# Fitting a nanobody to the C-terminal strand of an AAA+ ATPase

A lysine sits one residue from the end of the target chain, closing a β-strand that runs through three consecutive isoleucines. It offers a binder a positive charge, a long aliphatic stem and backbone groups for hydrogen bonding. The target is an AAA+ ATPase domain-containing protein from Candidatus Verstraetearchaeota, and the binder is a nanobody, numbered sequentially rather than by an antibody scheme. Every complex described here is a computed model, and every outcome is a prediction rather than a measurement.

Target sequence: MKMPIDCIKNFIGKKVLIKGEVKSGKTKLCEEILNEMIKYFPPSKITVIDLAPSKKYFKDIILGGTMSVPNGVIYLRPSIVYAPRLEGKNKEEVLELARRNAMNIENIFKIYENNPSEILFINDITLYFHAGSFERIIELIKYPKTLICNAYEGEKLHDDKESGITIREREMLKKFEEYMDIIIKL

Starting nanobody: QVQLVESGGGLVQAGDSLTLSCAASGRTSSIKSMGWFRQHPGKEREFVASILLSGGITYYADSVKGRFTISRDDVKNMVYLQMNSLKPEDTAVYYCAASRKRILSKVGDEYDYWGQGTQVTVSS

A model of the two together, with the target as the first chain:
């Protein structure tokens, strides 16, 4: 099977966004790219910010999981990441969970910015888009020379209890795409 | 405002090679990626290959990987599909598609412009 990417070197110095539905293989593709990159770069020059939700299994939906990373890769993750549309019982709870995610994630951004790396992976940037600042994420991605990130784009996660985070997520993703050099849609 | 015209289809025998061409005309400077799709008789259109026009990064369907190669000629505004080791199951109408985004997509909805198609028939 020929990988979607013929040569990982084409991603060096670029901002790459991988998007698609739950279970489309976004996290696995990021893992494949990471495993190829460590053949050419010391793991200490690579950071993974992992924003996959802590709770993965829901009645009708299985969310993407965390990234597996090789030894020596810098791994940053909030102690908890909620899935607001799936865990919130009403509009107010959905918005509160989204706000908590944004606050917790921004703490991770600060840790990264205190000791940034040349190569940054972000697993599931979508969790920040629910309540996060567009300007804040654009500032973050100026630090690495190479960015590989993935995001949700699909129809299975749409009921937001009238909170508006689904529309916000889509609008944020559309804006974020304008800052990407390469988009891969699974 | 962009027109895509496929050529190079025809009847060949299993094991043969064939090259498809796609000529883009009109406001071609807006095009950032191109791809090939195919439609088997009685089936839905399916992804074959795609390429970024800047940088030349490619993406292939599993069914054609290793046998088909997508390539481009920036000067002529042409994209090619080299098809080797053809099989009867490759028989289809092949469509060229183009997008204004720098995107490698298996999903047809991401493509803004489509050609009319060229028939490839592979006999056993």
């Amino acid at each position: 099977m020929k990988m979607p990417i013929d040569c990982i070197k084409n991603f060096i110095g670029k901002k790459v966004l991988i998007k698609g539905e739950v279970k489309s293989g976004k996290t696995k593709l990021c893992e494949e790219i990471l495993n190829e990159m460590i053949k050419y770069f010391p793991p200490s020059k690579i950071t993974v910010i992992d924003l996959a939700p802590s709770k993965k299994y829901f009645k009708d939906i299985i969310l993407g999981g965390t990234m597996s990373v090789p030894n020596g890769v810098i791994y940053l993750r909030p102690s908890i990441v909620y899935a607001p549309r799936l865990e919130g019982k009403n509009k107010e709870e959905v918005l509160e969970l989204a706000r908590r995610n944004a606050m917790n994630i921004e703490n991770i951004f600060k840790i990264y910015e205190n000791n940034p790396s040349e190569i940054l992976f972000i697993n599931d940037i979508t969790l920040y888009f629910h309540a996060g600042s567009f300007e804040r994420i654009i500032e973050l991605i100026k630090y690495p020379k190479t960015l590989i990130c993935n995001a949700y784009e699909g129809e299975k996660l749409h009921d937001d209890k009238e909170s508006g985070i689904t529309i916000r997520e889509r609008e944020m993703l559309k804006k974020f795409e304008e800052y990407m050099d390469i988009i891969i849609k699974l | 405002q962009v027109q895509l015209v496929e050529s190079g289809g025809g009847l060949v025998q299993a094991g043969d090679s064939l090259t498809l061409s796609c000529a883009a005309s009109g406001r071609t400077s807006s095009i950032k990626s191109m791809g090939w799709f195919r439609q088997h008789p009685g089936k839905e259109r399916e992804f074959v290959a795609s390429i970024l026009l800047s940088g030349g990064i490619t993406y292939y369907a599993d069914s054609v990987k290793g046998r088909f190669t997508i390539s481009r000629d920036d000067v002529k505004n042409m994209v090619y599909l080299q098809m080797n080791s053809l099989k009867p199951e490759d028989t289809a109408v092949y469509y060229c598609a183009a997008s204004r985004k720098r995107i490698l997509s298996k999903v047809g909805d991401e493509y803004d412009y489509w050609g009319q198609g060229t028939q490839v028939t592979v006999s056993s």

At the start, the binder's CDR3 lies along that strand. Binder R102 and L104 make backbone hydrogen bonds with target I183, and L104 also pairs with the lysine, K185. Binder I103 rests on target I183, while V107 and E110 lie against the lysine, with E110 forming a salt bridge. In CDR2, L52 covers target I182, and I57 meets target N10 and F11. Framework K65 reaches the target's N-terminus.

## 1. S105V, D109E and E110L

With S105V, D109E and E110L in CDR3, predicted affinity falls relative to the starting design. The model cannot place this candidate reliably, so only the old contacts offer clues. Binder S105 and D109 have little or no contact to lose, whereas E110 pairs with target K185. Leucine would relieve the like-charge encounter with target E153 but cannot form that salt bridge, a plausible cost that these combined mutations cannot isolate.

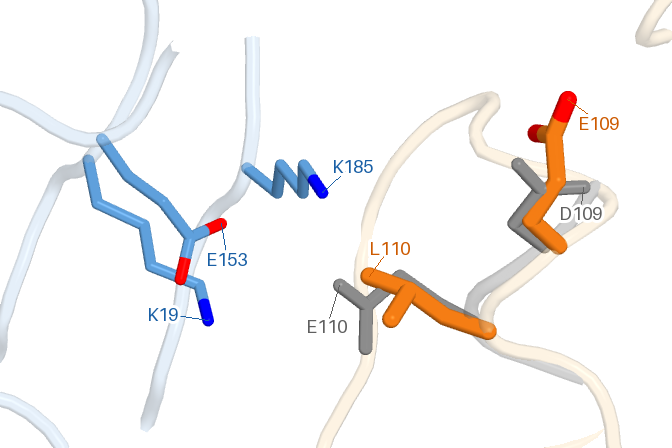
E110L and D109E are laid onto the earlier pose near target K19, E153 and K185, with old side chains gray, new ones orange and target residues blue. Dashes in these pictures mark polar contacts in a single prediction; only those that persist from model to model count as bonds in the text.

## 2. K101Y

The CDR3 mutation K101Y comes out behind in the prediction. Binder K101 has no stable contact with the target, and the tyrosine candidate has no dependable pose. The contacts do not explain the loss.

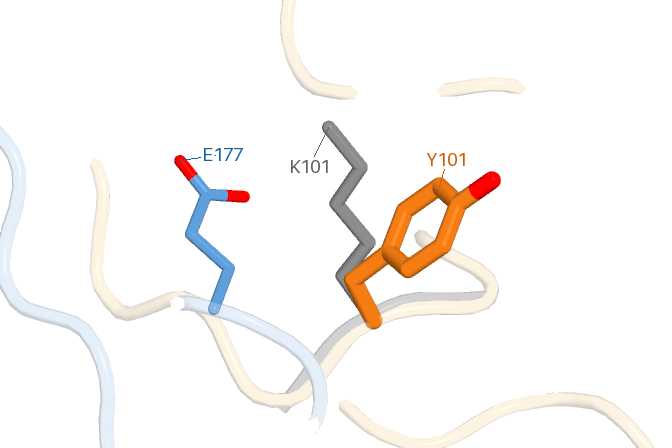
K101Y is laid onto the earlier pose beside target E177.

## 3. Y59E, I103N and L104E

Combining Y59E in CDR2 with I103N and L104E in CDR3 weakens the modelled interaction. Beforehand, binder Y59 only grazes the target's last residues, I103 packs against target I183, and L104 pairs with the strand's backbone. Afterwards, the pose is uncertain. Bringing polar and charged groups to an isoleucine-rich surface may be costly, since they must shed water to be buried.

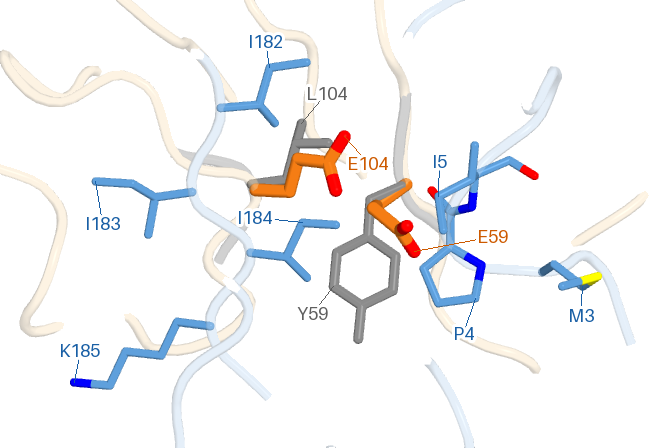
L104E and Y59E are laid onto the earlier pose, with target M3 to I5 and I182 to K185.

## 4. R102I and V107E

The candidate carrying R102I and V107E in CDR3 is less likely to bind, by the model, and finds no convincing position. Binder R102 originally hydrogen-bonds to the backbone of target D181, which an isoleucine side chain cannot do. Binder V107 lies against target K185, and placing an opposite charge there does not rescue this pair. Either mutation could be responsible.

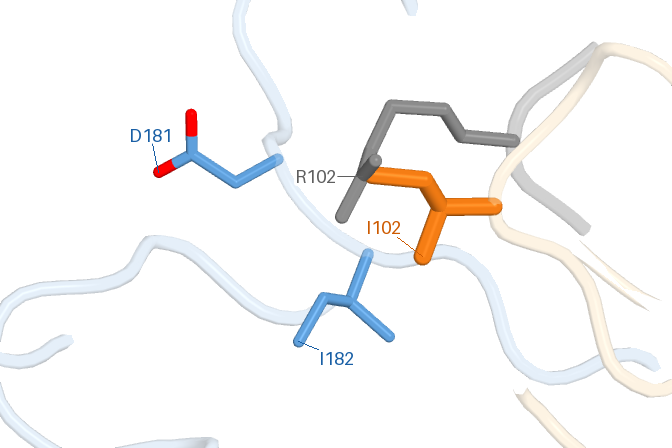
R102I is shown with target D181 and I182.

## 5. S105A

S105A in CDR3 leaves predicted affinity about where it is. Serine and alanine both just brush target K185, suggesting that the hydroxyl contributes little here. The backbone bond between binder R102 and target I183 disappears without an evident penalty. The starting sequence remains the best design so far.

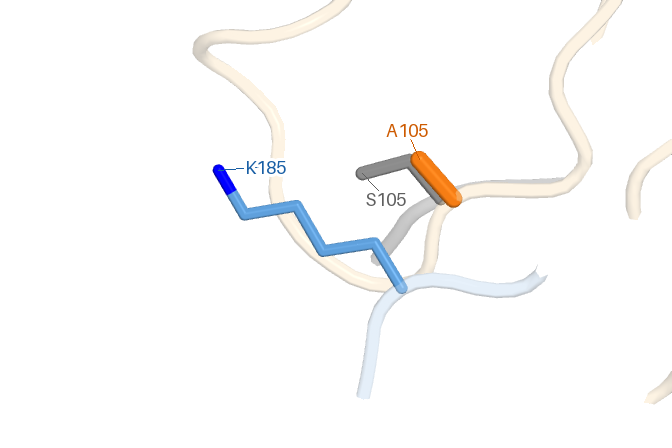
S105A is shown beside target K185.

## 6. L52Y

Predicted affinity rises with L52Y in CDR2, and this candidate becomes the best design so far. Tyrosine keeps leucine's packing against target I182 and adds a hydrogen bond to the backbone of target I183. A ring tipped with a hydroxyl probably suits a strand where greasy side chains lie beside polar backbone groups. The gain comes even though binder K65 loses its hold on target K2, and binder R102 its backbone bond with target I183.

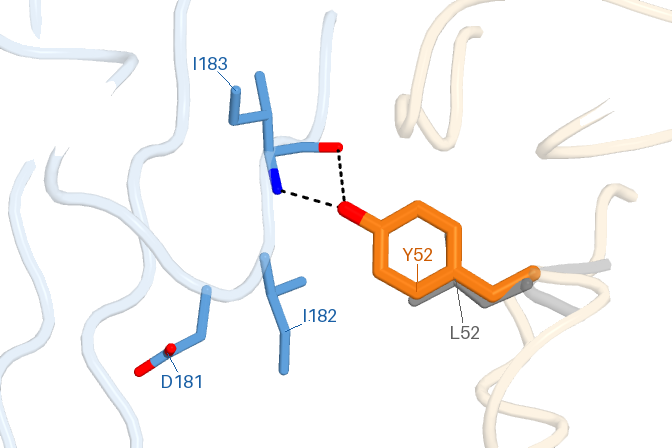
L52Y is shown with target D181, I182 and I183.

## 7. K106L

Adding K106L in CDR3 strengthens the modelled interaction, and the mutation is carried forward. Both residues pair with the backbone of target K185 and lean on target L186, while binder Y59 now loses its contact with that leucine. No new contact explains the gain, though leucine may simply be a better hydrophobic neighbour for target L186 than charged lysine.

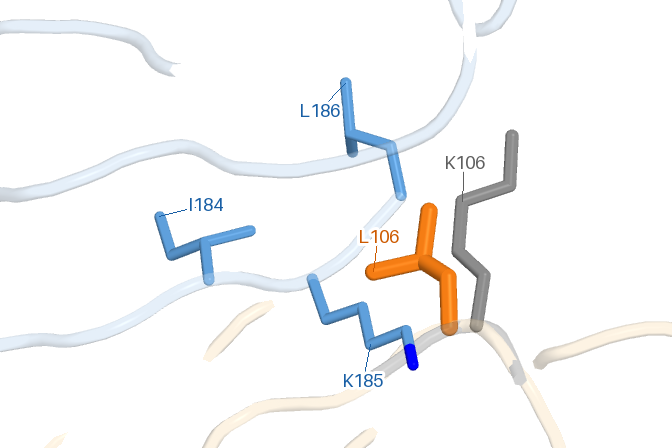
K106L is shown with target I184, K185 and L186.

## 8. L106I

At the same position, L106I comes out behind in the prediction, so leucine stays. The backbone bond to target K185 and the packing against target L186 both persist, leaving the difference unexplained by contacts. Isoleucine branches closer to the backbone and may fit less comfortably, which would make shape matter alongside hydrophobicity.

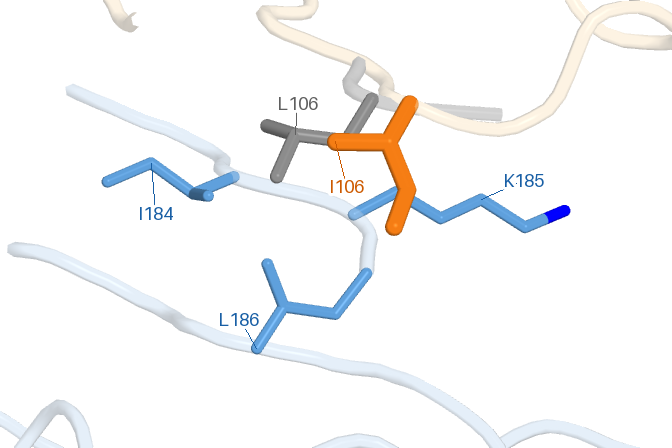
L106I is shown with target I184, K185 and L186.

## 9. Y59L and L104A

When Y59L in CDR2 joins L104A in CDR3, predicted affinity falls sharply. The binder shifts, with L59 touching target M3 and I5 as well as I184, the tyrosine's partner. Binder A104 retains the backbone bonds to target I183 and K185. Keeping those bonds and gaining neighbours is evidently not enough, and the missing aromatic ring, the lost bulk at 104, or both may loosen the fit.

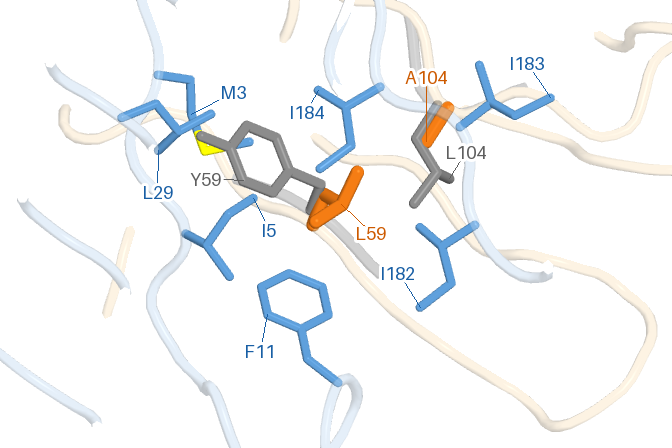
Y59L and L104A are shown among target M3, I5, F11, L29 and I182 to I184.

## 10. I103Q

I103Q in CDR3 makes binding more likely, by the model, and gives a new best design so far. Isoleucine lies against target I183 and K185; glutamine keeps the I183 contact and hydrogen-bonds to target K19. Its methylene groups seem to supply enough packing while its amide reaches a polar partner. Binder R102 also gains a hydrogen bond to the backbone of target E177.

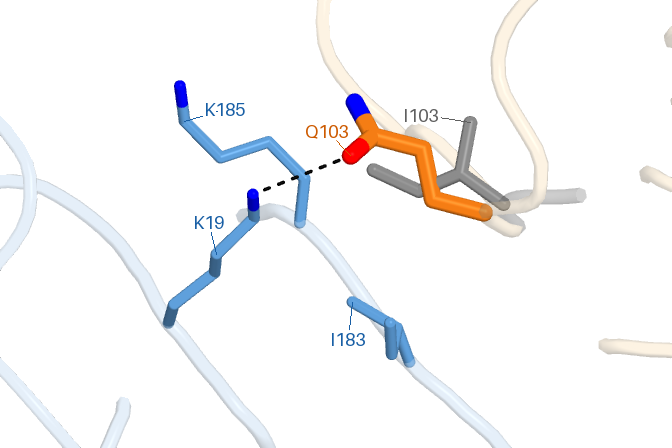
I103Q is shown with target K19, I183 and K185.

## 11. Y59K

The modelled interaction gets weaker with Y59K in CDR2. In the best design so far, the tyrosine nestles against target L29 and I184, whereas lysine scarcely reaches target I5. This hydrophobic patch appears to prefer a broad ring to a flexible, charged chain, and the tyrosine is retained.

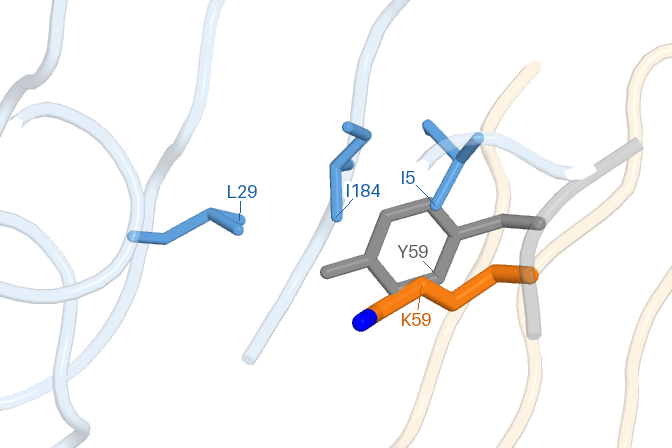
Y59K is shown with target I5, L29 and I184.

## 12. I57S and T58F

The neighbouring CDR2 mutations I57S and T58F come out ahead in the prediction, and both are kept. Binder S57 still touches target I182 but gives up isoleucine's contact with target N10. Where binder T58 only skims that asparagine, F58 packs against it and target C7, and hydrogen-bonds to it through the binder backbone. Binder Y59 also gains target F11. The ring's broader coverage is a likely contributor, although the two mutations are not separated here.

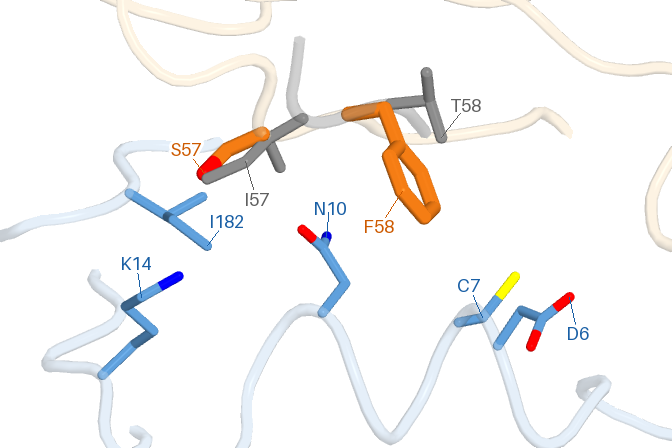
I57S and T58F are shown with target D6, C7, N10, K14 and I182.

## 13. F58K and L104Q

F58K in CDR2 and L104Q in CDR3 together make the candidate far less likely to bind, by the model. No trustworthy pose emerges. Lysine removes the ring that covers target C7 and N10, and glutamine puts a polar side chain on a residue paired with target I183 and K185. Lost hydrophobic surface is a reasonable explanation at either position.

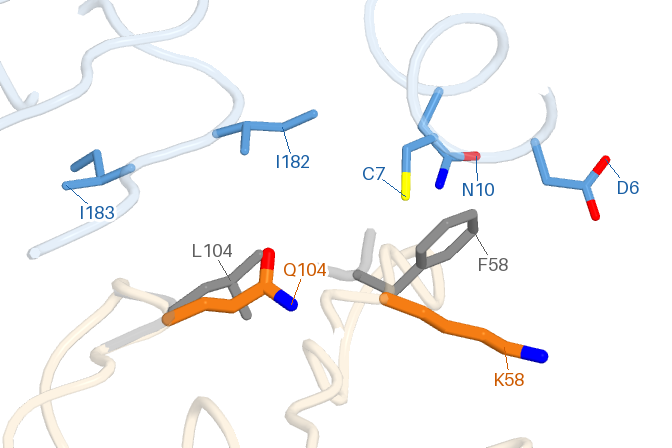
L104Q and F58K are shown with target D6, C7, N10, I182 and I183.

## 14. F58T and Q103I

F58T and Q103I restore two starting residues, and predicted affinity drops steeply. Binder T58 makes only glancing contact with target N10, while binder I103 regains packing against target K185 but has no bond to K19. Elsewhere, binder V107 gains the target K185 contact that S105 loses, Y59 leaves target F11, and R102 loses a bond to the backbone of target M180. The result agrees with candidates 10 and 12, without showing how the loss divides between the reversals.

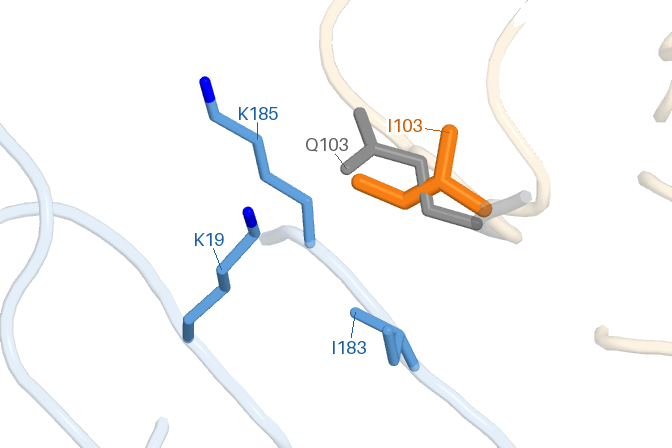
Q103I is shown with target K19, I183 and K185.

## 15. S33A, S54R and S99T

With S33A in CDR1, S54R in CDR2 and S99T in CDR3, the modelled interaction gets stronger, and all three enter the best design so far. None of these positions touches the target consistently, before or after, so contacts do not account for the gain. An effect on loop shape or overall charge is possible but untested.

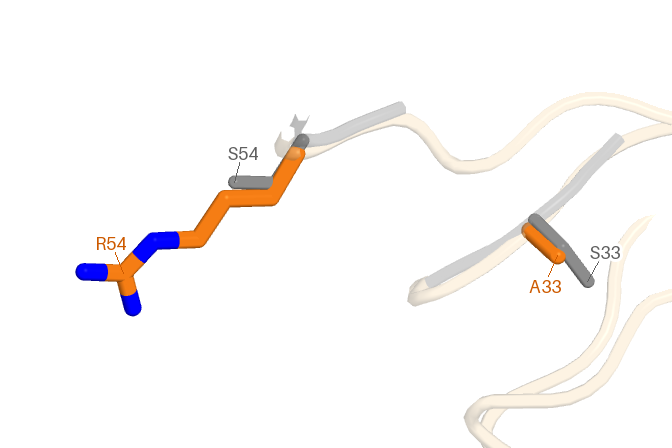
S33A and S54R are shown with no target residue close enough to draw.

## 16. Y52L, S57T and L106R

A candidate with Y52L and S57T in CDR2 and L106R in CDR3 comes out far behind in the prediction. The binder moves, and L52 makes neither of tyrosine's contacts with target I182 and I183. Binder T57 still meets target I182, and R106 keeps leucine's contacts while adding a bond to the backbone of target S24. Binder Y59 gains target L186, but F58 loses target N10 and K65 loses target P4. Undoing two individually favorable choices, at 52 and 106, probably outweighs the new contacts.

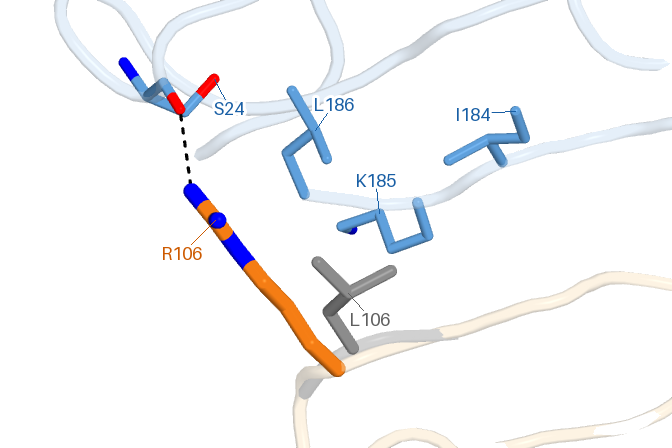
L106R is shown with target S24, I184, K185 and L186.

## 17. F58N, V107Q and E110W

F58N in CDR2, with V107Q and E110W in CDR3, greatly weakens the modelled interaction. The nanobody adopts a different pose, in which N58 has no steady partner, Q107 lies among target L76, R77, I108 and I111, and W110 rests on target Y75. Removing both the ring over target C7 and N10 and the salt bridge to target K185 may leave too little to hold the original arrangement.

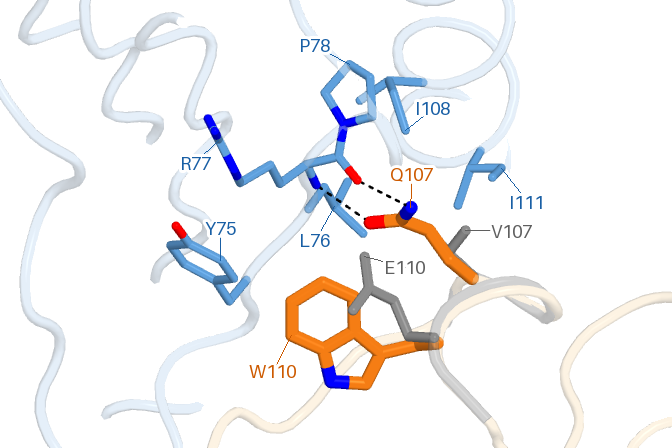
V107Q and E110W are shown with the old binder laid onto the new pose, near target Y75 to P78, I108 and I111.

## What this target wants from a binder

Candidate 15 is the best overall, and its predicted affinity is far above that of the start. It carries S33A, L52Y, S54R, I57S, T58F, S99T, I103Q and K106L, and its interface is modelled with confidence.

Final nanobody: QVQLVESGGGLVQAGDSLTLSCAASGRTSSIKAMGWFRQHPGKEREFVASIYLRGGSFYYADSVKGRFTISRDDVKNMVYLQMNSLKPEDTAVYYCAATRKRQLSLVGDEYDYWGQGTQVTVSS

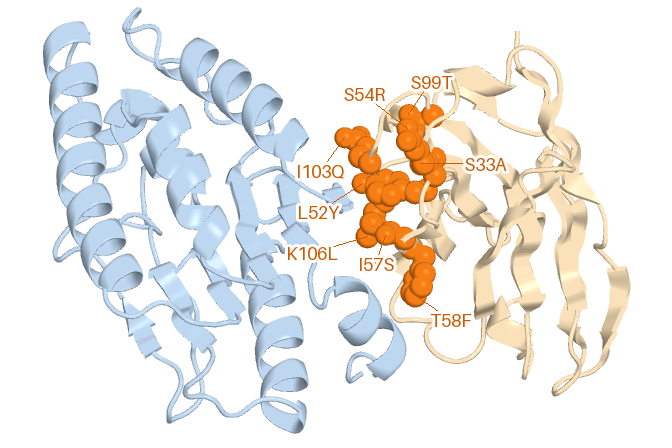
The final complex is shown with the target pale blue, the binder pale orange and side chains that differ from the start as orange spheres.

The predictions favor a CDR3 that pairs with the backbone of target I183 and K185 through binder positions 104 and 106. Side chains matter even when that pairing survives. At binder 106, leucine does better beside target L186 than lysine or isoleucine. At binder 103, glutamine is preferred to isoleucine, apparently because it combines packing on target I183 with a bond to target K19. Binder L104, R102 with its bonds to the target backbone, and E110 with its salt bridge also look worth keeping, though they are changed only in combinations.

In CDR2, the predictions favor aromatic residues: Y52 to cover target I182 and bond to the strand, Y59 against target L29 and I184, and, on less direct evidence, F58 over target C7 and N10 with a small serine at binder 57. The mutations at binder 33, 54 and 99 help as a group, for no visible reason.

The models argue against lysine at binder 59, and against combinations that make 58 or 104 smaller or more polar, or that remove the acid at 110. Polar groups fare best where they find a partner while preserving the surrounding packing, and the candidates that gain contacts by moving the binder all come out far behind in the prediction.